Client: My target is an OmpA family protein from Acetobacteraceae: AVSITVTFPSGSANLTPQAEARLAPLGRALSSADLAPFRFRIEGHTDSVGAASMNMALSERRAAAVRDYLIRQYGVDGARLEAVGLGQTRLLVPTGDGVNEPRNRRVQVINLDG

The starting minibinder is: GSPDADELLLAFVLDNLPPDVDDVIKKILEDAVEAGADIDIVFLPNGNGTITVVVIVRFPDDPNEVRVYEYEFPVDD

The predicted pose of the binder on its target:
Amino acid sequence: AVSITVTFPSGSANLTPQAEARLAPLGRALSSADLAPFRFRIEGHTDSVGAASMNMALSERRAAAVRDYLIRQYGVDGARLEAVGLGQTRLLVPTGDGVNEPRNRRVQVINLDG
Amino acid sequence: GSPDADELLLAFVLDNLPPDVDDVIKKILEDAVEAGADIDIVFLPNGNGTITVVVIVRFPDDPNEVRVYEYEFPVDD
Repeated sequence: AVSITVTFPSGSANLTPQAEARLAPLGRALSSADLAPFRFRIEGHTDSVGAASMNMALSERRAAAVRDYLIRQYGVDGARLEAVGLGQTRLLVPTGDGVNEPRNRRVQVINLDG
Repeated sequence: GSPDADELLLAFVLDNLPPDVDDVIKKILEDAVEAGADIDIVFLPNGNGTITVVVIVRFPDDPNEVRVYEYEFPVDD
């Protein structure tokens, strides 16, 4: 599978202009006729700083922000996009608890079909 | 995911990388997708006007074999 990952500032679910620029190829691809039959999961993640319940909520907001952006900016049919938050349960870079790691503060977009 | 969707998604992403990305790496990624590898493309802003793109390739036949490619590009104004 091919997946695309963008990152977020600490404590934020706001897409930065840099993250928006990195989502542009994905947005154009998802709005193309060639990819119209395929569905995608948008997974939100945090680093290990803070309470797990707060990180779960933050990760869900990150996933929703990316989903909403793809719908609004590129017209992707929202039925094709499943947004979920995973909090700090699937770190990209393995760290201990309480570690500020920008690479873990991320949203990953994954094709579901196949 | 679907091999067709994976190939199409990769093609769109590669078309949007800066033109100085080596044709050799593009071929490596296309071959990896055809072979059923898992490819993660991670965009990491560096905070100095550049961005690091990390490409992680994992192979289903050898889960311990992970190939990592890193590239640094200036961000557009």

How does it sit?

Consultant: All structures and binding effects here come from computation rather than measurement. The binder's first strand pairs with the target's, as Ile39, Ile41 and Phe43 make backbone hydrogen bonds with target Ala1, Ser3 and Thr5. Along the binder's first helix, Asp6 hydrogen-bonds to the backbone of target Val2, while Leu8, Phe12 and Val13 cover target Leu35, Ala29 and Ile4. Each variant is compared with the parent sequence, the best binder so far.

Client: What do the binder replacements p.Asp6Ala, p.Ile39Glu, p.Ile41Ser and p.Val42Gly do?

Consultant: They are predicted to weaken binding greatly, leaving no reliable placement. The original strand residues lie against target Val2, Ile4 and Thr5, so polar side chains and a flexible glycine probably undermine both packing and pairing.

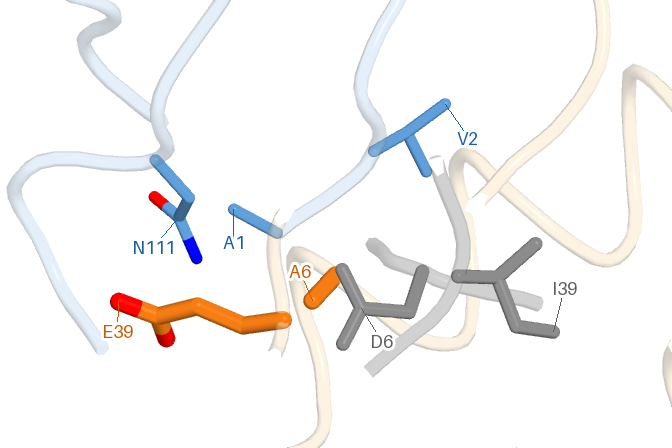
Binder p.Asp6Ala and p.Ile39Glu, old side chains gray and new orange, with target Ala1, Val2 and Asn111 in blue. These views use one predicted model apiece and draw its polar contacts as dashes; some don't hold up in repeat predictions, and the text doesn't count them.

Client: And p.Ile39Val with p.Val42Ile?

Consultant: Predicted binding is essentially unchanged, so the parent sequence stays. Binder Val39 keeps the strand pairing but leaves target Val2, which binder Val33 now touches. Ile42 still rests on target Thr5.

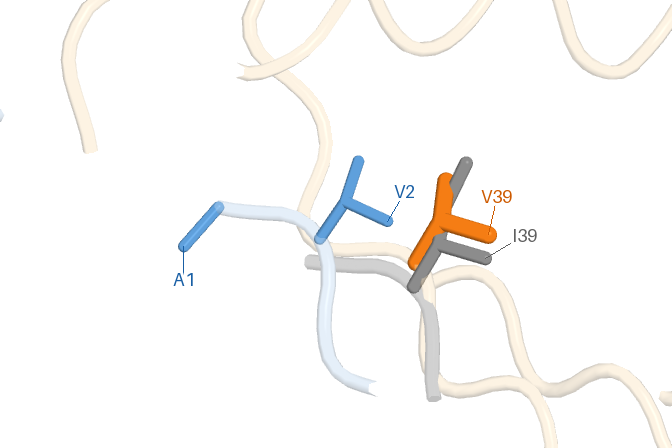
Binder p.Ile39Val beside target Ala1 and Val2.

Client: What about p.Ser2Ile with p.Ile41Trp?

Consultant: This variant is predicted to bind far more weakly, with no dependable arrangement. Ser2 normally meets target Phe38 and Asn111, and Ile41 lies on target Ile4. Tryptophan may crowd the paired strands, though either replacement could be responsible.

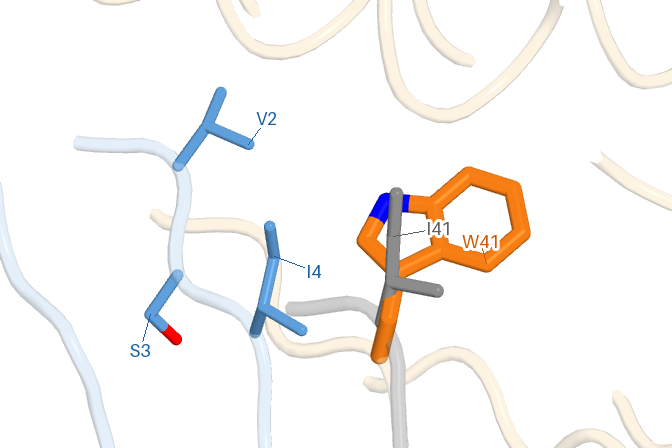
Binder p.Ile41Trp with target Val2, Ser3 and Ile4.

Client: How about p.Gly1Ser, p.Phe12Tyr, p.Phe43Tyr and p.Ile56Arg?

Consultant: Together they are predicted to strengthen binding, and all enter the parent sequence. Ser1 settles against target Gly114, Tyr12 reaches target Arg28 as well as Ala29, and Arg56, in the second strand, leans on target Leu92. Tyr43 retains the contacts with target Ile4 and Arg22. Tyrosine's ring and polar tip plausibly suit these arginine-bordered patches, but no replacement can be credited alone.

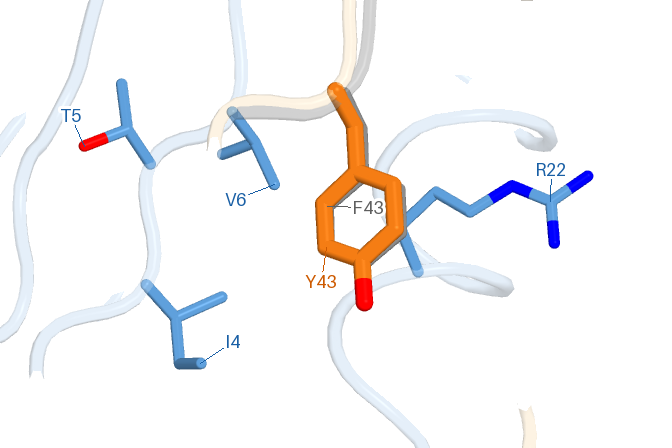
Binder p.Phe43Tyr with target Ile4, Thr5, Val6 and Arg22.

Client: And p.Ile39Val with p.Ile51Leu?

Consultant: The variant is predicted to bind about as tightly, and is not kept. Binder Val33 again takes over at target Val2, and Leu51 touches target Arg22 as isoleucine does.

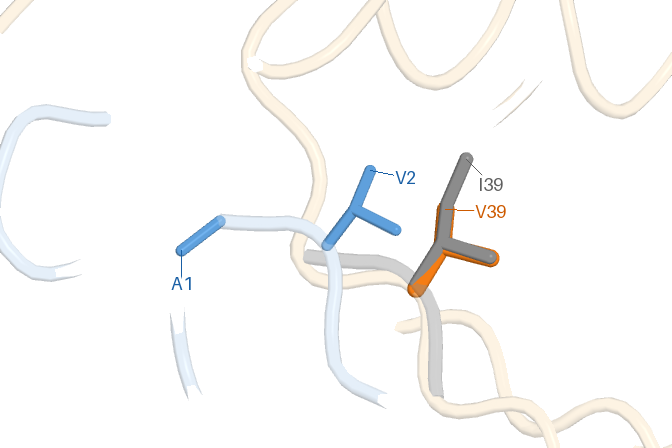
Binder p.Ile39Val near target Ala1 and Val2.

Client: What happens with p.Asp6Glu, p.Tyr12Val, p.Asn16His and p.Val42Thr?

Consultant: They are predicted to impair binding. Glu6 loses aspartate's hydrogen bonds to target Val2 and Asn111, suggesting that length matters as well as charge. Binder Val12 and His16 also give up contact with target Arg28, while Thr42 stays on target Thr5.

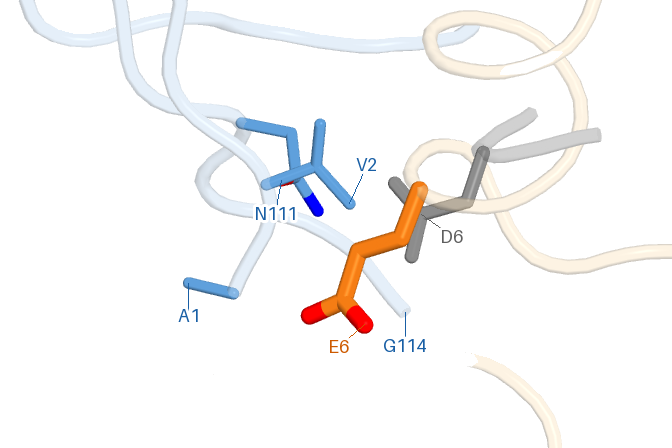
Binder p.Asp6Glu with target Ala1, Val2, Asn111 and Gly114.

Client: And p.Leu8His, p.Tyr12Val, p.Ala37Tyr and p.Tyr43Asp?

Consultant: Much weaker binding is predicted, and the binder's position becomes uncertain. Leu8 and Tyr43 normally cover target Leu35 and Ile4, nonpolar surfaces that histidine and aspartate probably match poorly.

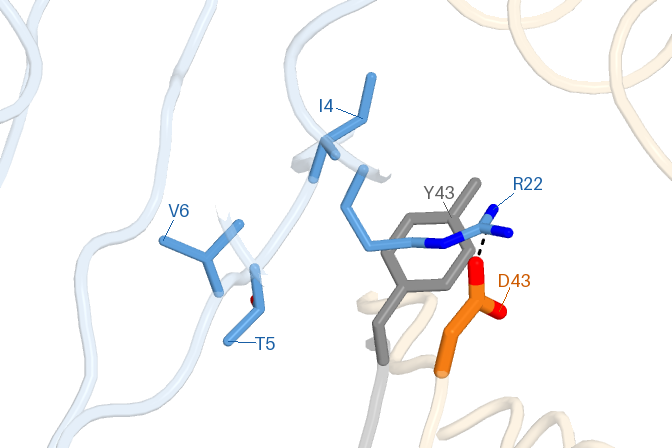
Binder p.Tyr43Asp with target Ile4, Thr5, Val6 and Arg22.

Client: What of p.Leu8Ile with p.Thr52Asp?

Consultant: Predicted binding holds level, and the parent sequence stands. Ile8 covers target Asp34 and Leu35 just as leucine does, and binder position 52 has no lasting contact either way.

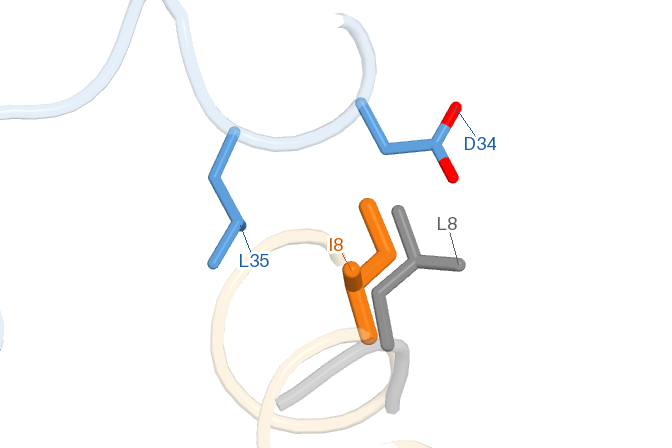
Binder p.Leu8Ile beside target Asp34 and Leu35.

Client: And p.Asn16Ala with p.Ile39Val?

Consultant: This variant is predicted to bind more tightly and becomes the parent sequence. Ala16 stays on target Pro25 but drops the hydrogen bond to target Arg28. Val39 keeps the pairing, while binder Val33 and Leu9 pick up target Val2 and Phe40. Alanine may help by favoring a helix, since earlier Val39 variants are neutral, but it is not tested alone.

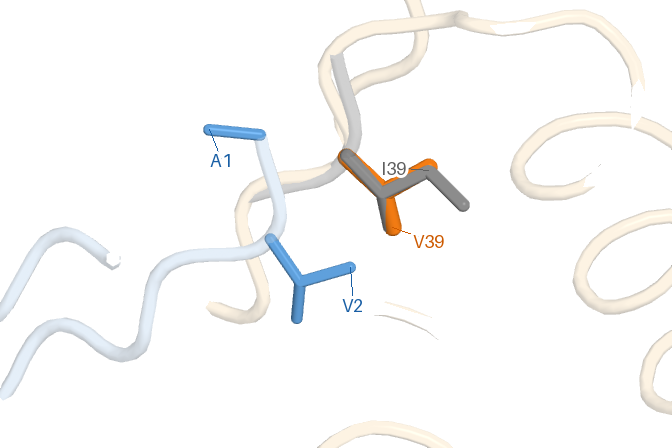
Binder p.Ile39Val with target Ala1 and Val2.

Client: How do p.Tyr12Met, p.Val13Trp, p.Val33Ala and p.Ile41Val fare?

Consultant: They are predicted to impair binding severely, and no trustworthy complex emerges. Tryptophan may not fit where Val13 meets target Ile4, and alanine may be too short to replace Val33 against target Val2.

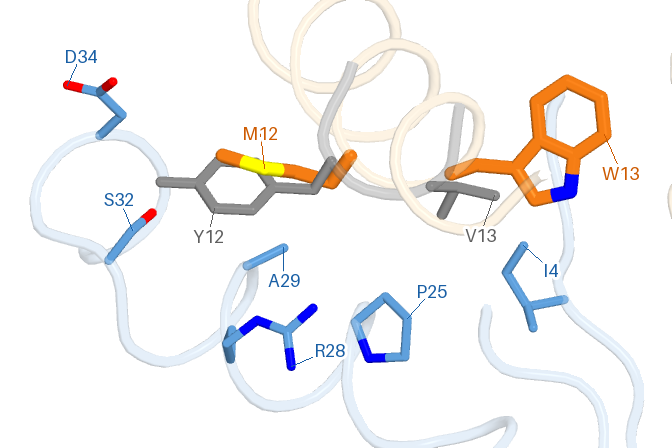
Binder p.Tyr12Met and p.Val13Trp with target Ile4, Pro25, Arg28 and Ala29.

Client: And p.Ala5Ser, p.Val39Thr, p.Asp40Tyr and p.Leu44Ser?

Consultant: Binding is predicted to weaken sharply, without a credible placement. Asp40 normally hydrogen-bonds to target Ser3, Thr5 and Gln108, a network tyrosine is unlikely to reproduce. The serines may also pack less well than Ala5 and Leu44 against target Phe38 and Arg103.

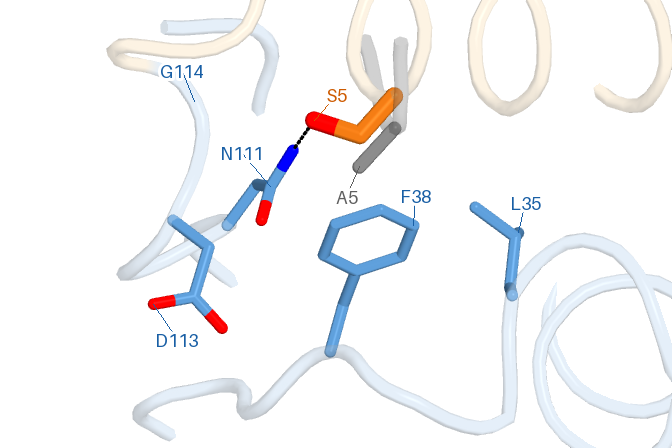
Binder p.Ala5Ser with target Leu35, Phe38 and Asn111.

Client: What about p.Tyr12Arg, p.Tyr43Phe, p.Arg56Val and p.Asp77Phe?

Consultant: The variant is predicted to bind much more weakly. Arg12 gains a salt bridge with target Asp34 but leaves target Arg28. Phe43 loses target Arg22, which binder Phe77 now touches. Hydrogen bonds from Asp6 to target Asn111 and from Asp40 to target Thr5 disappear, and the new contacts apparently fail to compensate.

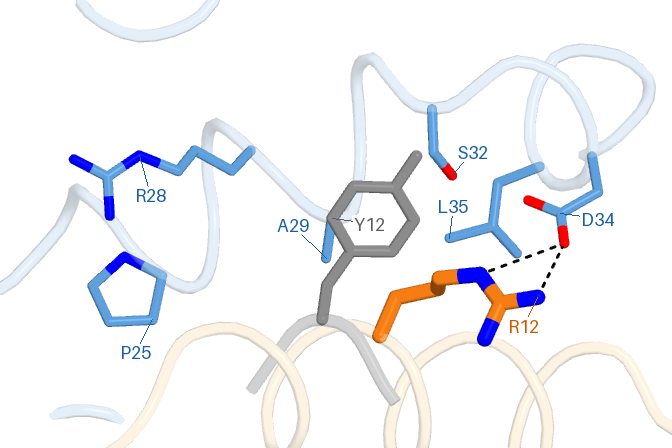
Binder p.Tyr12Arg with target Arg28, Ala29, Asp34 and Leu35.

Client: And p.Tyr12Phe, p.Tyr43Glu, p.Arg56Tyr and p.Asp77Glu?

Consultant: These are predicted to impair binding greatly. Glu43 forms a salt bridge with target Arg22 but loses target Ile4 and the backbone pairing with target Thr5. Tyr56 leaves target Leu92, while binder Phe12 keeps tyrosine's contacts. A complementary charge seems a poor substitute for the ring at binder position 43.

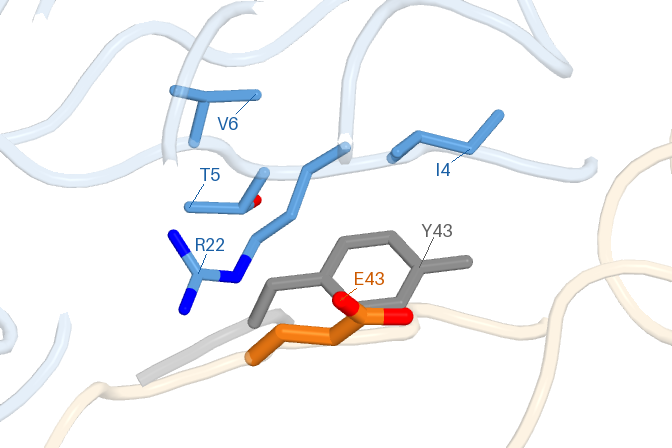
Binder p.Tyr43Glu with target Ile4, Thr5, Val6 and Arg22.

Client: What follows from p.Asp6Pro, p.Leu8Met, p.Tyr43Ile and p.Phe73Leu?

Consultant: The prediction is far weaker binding, with no well-defined complex. Proline cannot supply Asp6's side-chain hydrogen bonds to target Val2 and Asn111, and may distort the helix. Isoleucine may also fail to span target Ile4 and Arg22 as Tyr43 does.

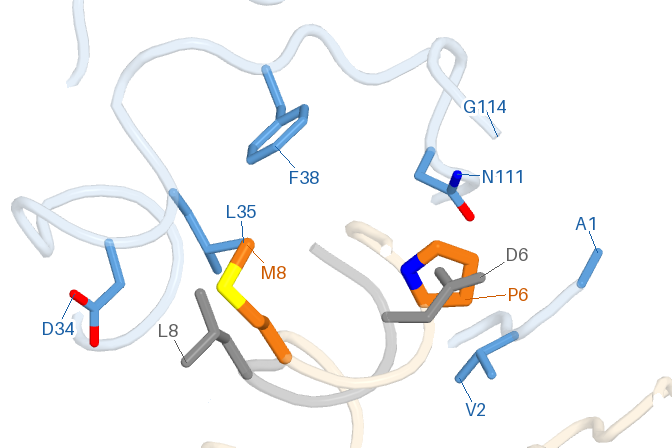
Binder p.Asp6Pro and p.Leu8Met with target Val2, Asp34, Leu35 and Asn111.

Client: And p.Asp6Gly, p.Tyr12Ser, p.Ala16Ser and p.Asp38Met?

Consultant: They are predicted to weaken binding markedly. Binder Gly6 and Met38 lose the hydrogen bonds to the backbone of target Val2 and Ala1. Ser12 bonds to the backbone of target Pro25 but uncovers target Arg28 and Ala29, while Ser16 stays on that proline. The helix probably loses both anchoring and coverage.

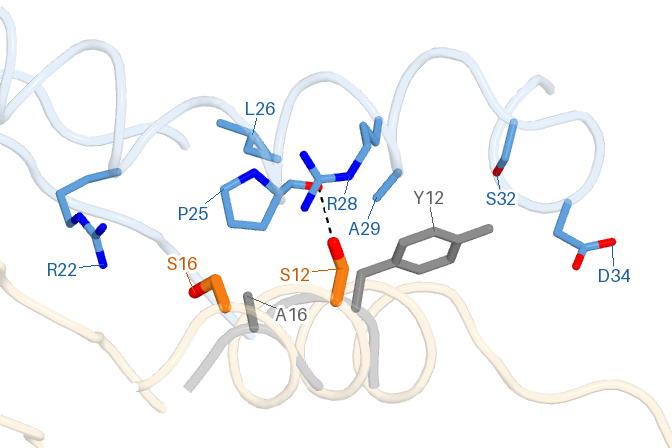
Binder p.Tyr12Ser and p.Ala16Ser with target Pro25, Arg28 and Ala29.

Client: How about p.Asp4Arg, p.Leu8Ile, p.Ile51Leu and p.Val54Ile?

Consultant: This combination is predicted to improve binding and is carried forward. Ile8 and Leu51 keep the existing contacts, while binder Arg4 and Ile54 only graze target Asp34 and Arg103. Binder Ser1 and Ser2 regain target Gly114 and Phe38, and Tyr43's backbone bonds to target Thr7. Arginine may suit the nearby acid, but the contacts single out no cause.

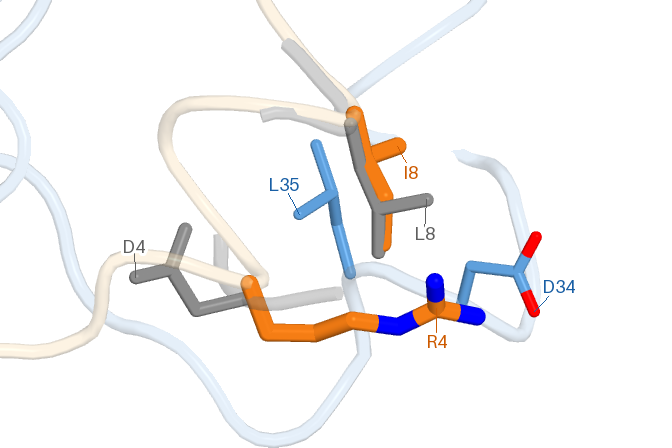
Binder p.Leu8Ile and p.Asp4Arg with target Asp34 and Leu35.

Client: And p.Thr52Asp with p.Asp76Asn?

Consultant: The pair is predicted to weaken binding and is not kept. Neither position steadily touches the target before or after, so the contacts do not explain it.

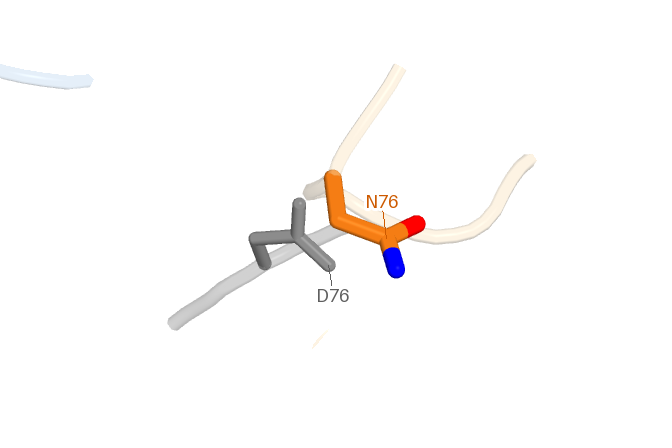
Binder p.Asp76Asn, with no target residue close enough to draw.

Client: Which design is best overall?

Consultant: The one carrying p.Gly1Ser, p.Asp4Arg, p.Leu8Ile, p.Phe12Tyr, p.Asn16Ala, p.Ile39Val, p.Phe43Tyr, p.Ile51Leu, p.Val54Ile and p.Ile56Arg. It is predicted to bind far more tightly than the start, with a confidently modelled interface.

Its sequence is: SSPRADEILLAYVLDALPPDVDDVIKKILEDAVEAGADVDIVYLPNGNGTLTVIVRVRFPDDPNEVRVYEYEFPVDD

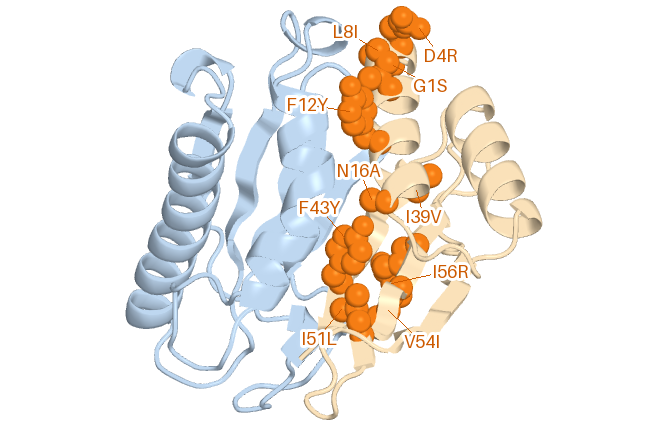
The final complex, target pale blue and binder pale orange, with side chains that differ from the start as orange spheres.

Client: So what does this target want from a binder?

Consultant: The predictions favor a paired strand with a helix packed alongside, though grouped replacements make each position's preference an inference. On the binder's strand, they favor valine or isoleucine at 39 and 42, Ile41 against target Ile4, Asp40 bonding to target Ser3 and Thr5, and an aromatic ring at 43 spanning target Ile4 and Arg22.

On the helix, they favor Asp6 bonding to target Val2 and Asn111, leucine or isoleucine at 8 on target Leu35, and an aromatic ring at 12 over target Arg28 and Ala29. Compact Val13 and Ala16 suit target Ile4 and Pro25.

They disfavor variants that replace binder Asp6 or Asp40, put tryptophan at 13 or 41, make the nonpolar strand positions polar, or trade the rings at 12 and 43 for charges, even when a salt bridge forms.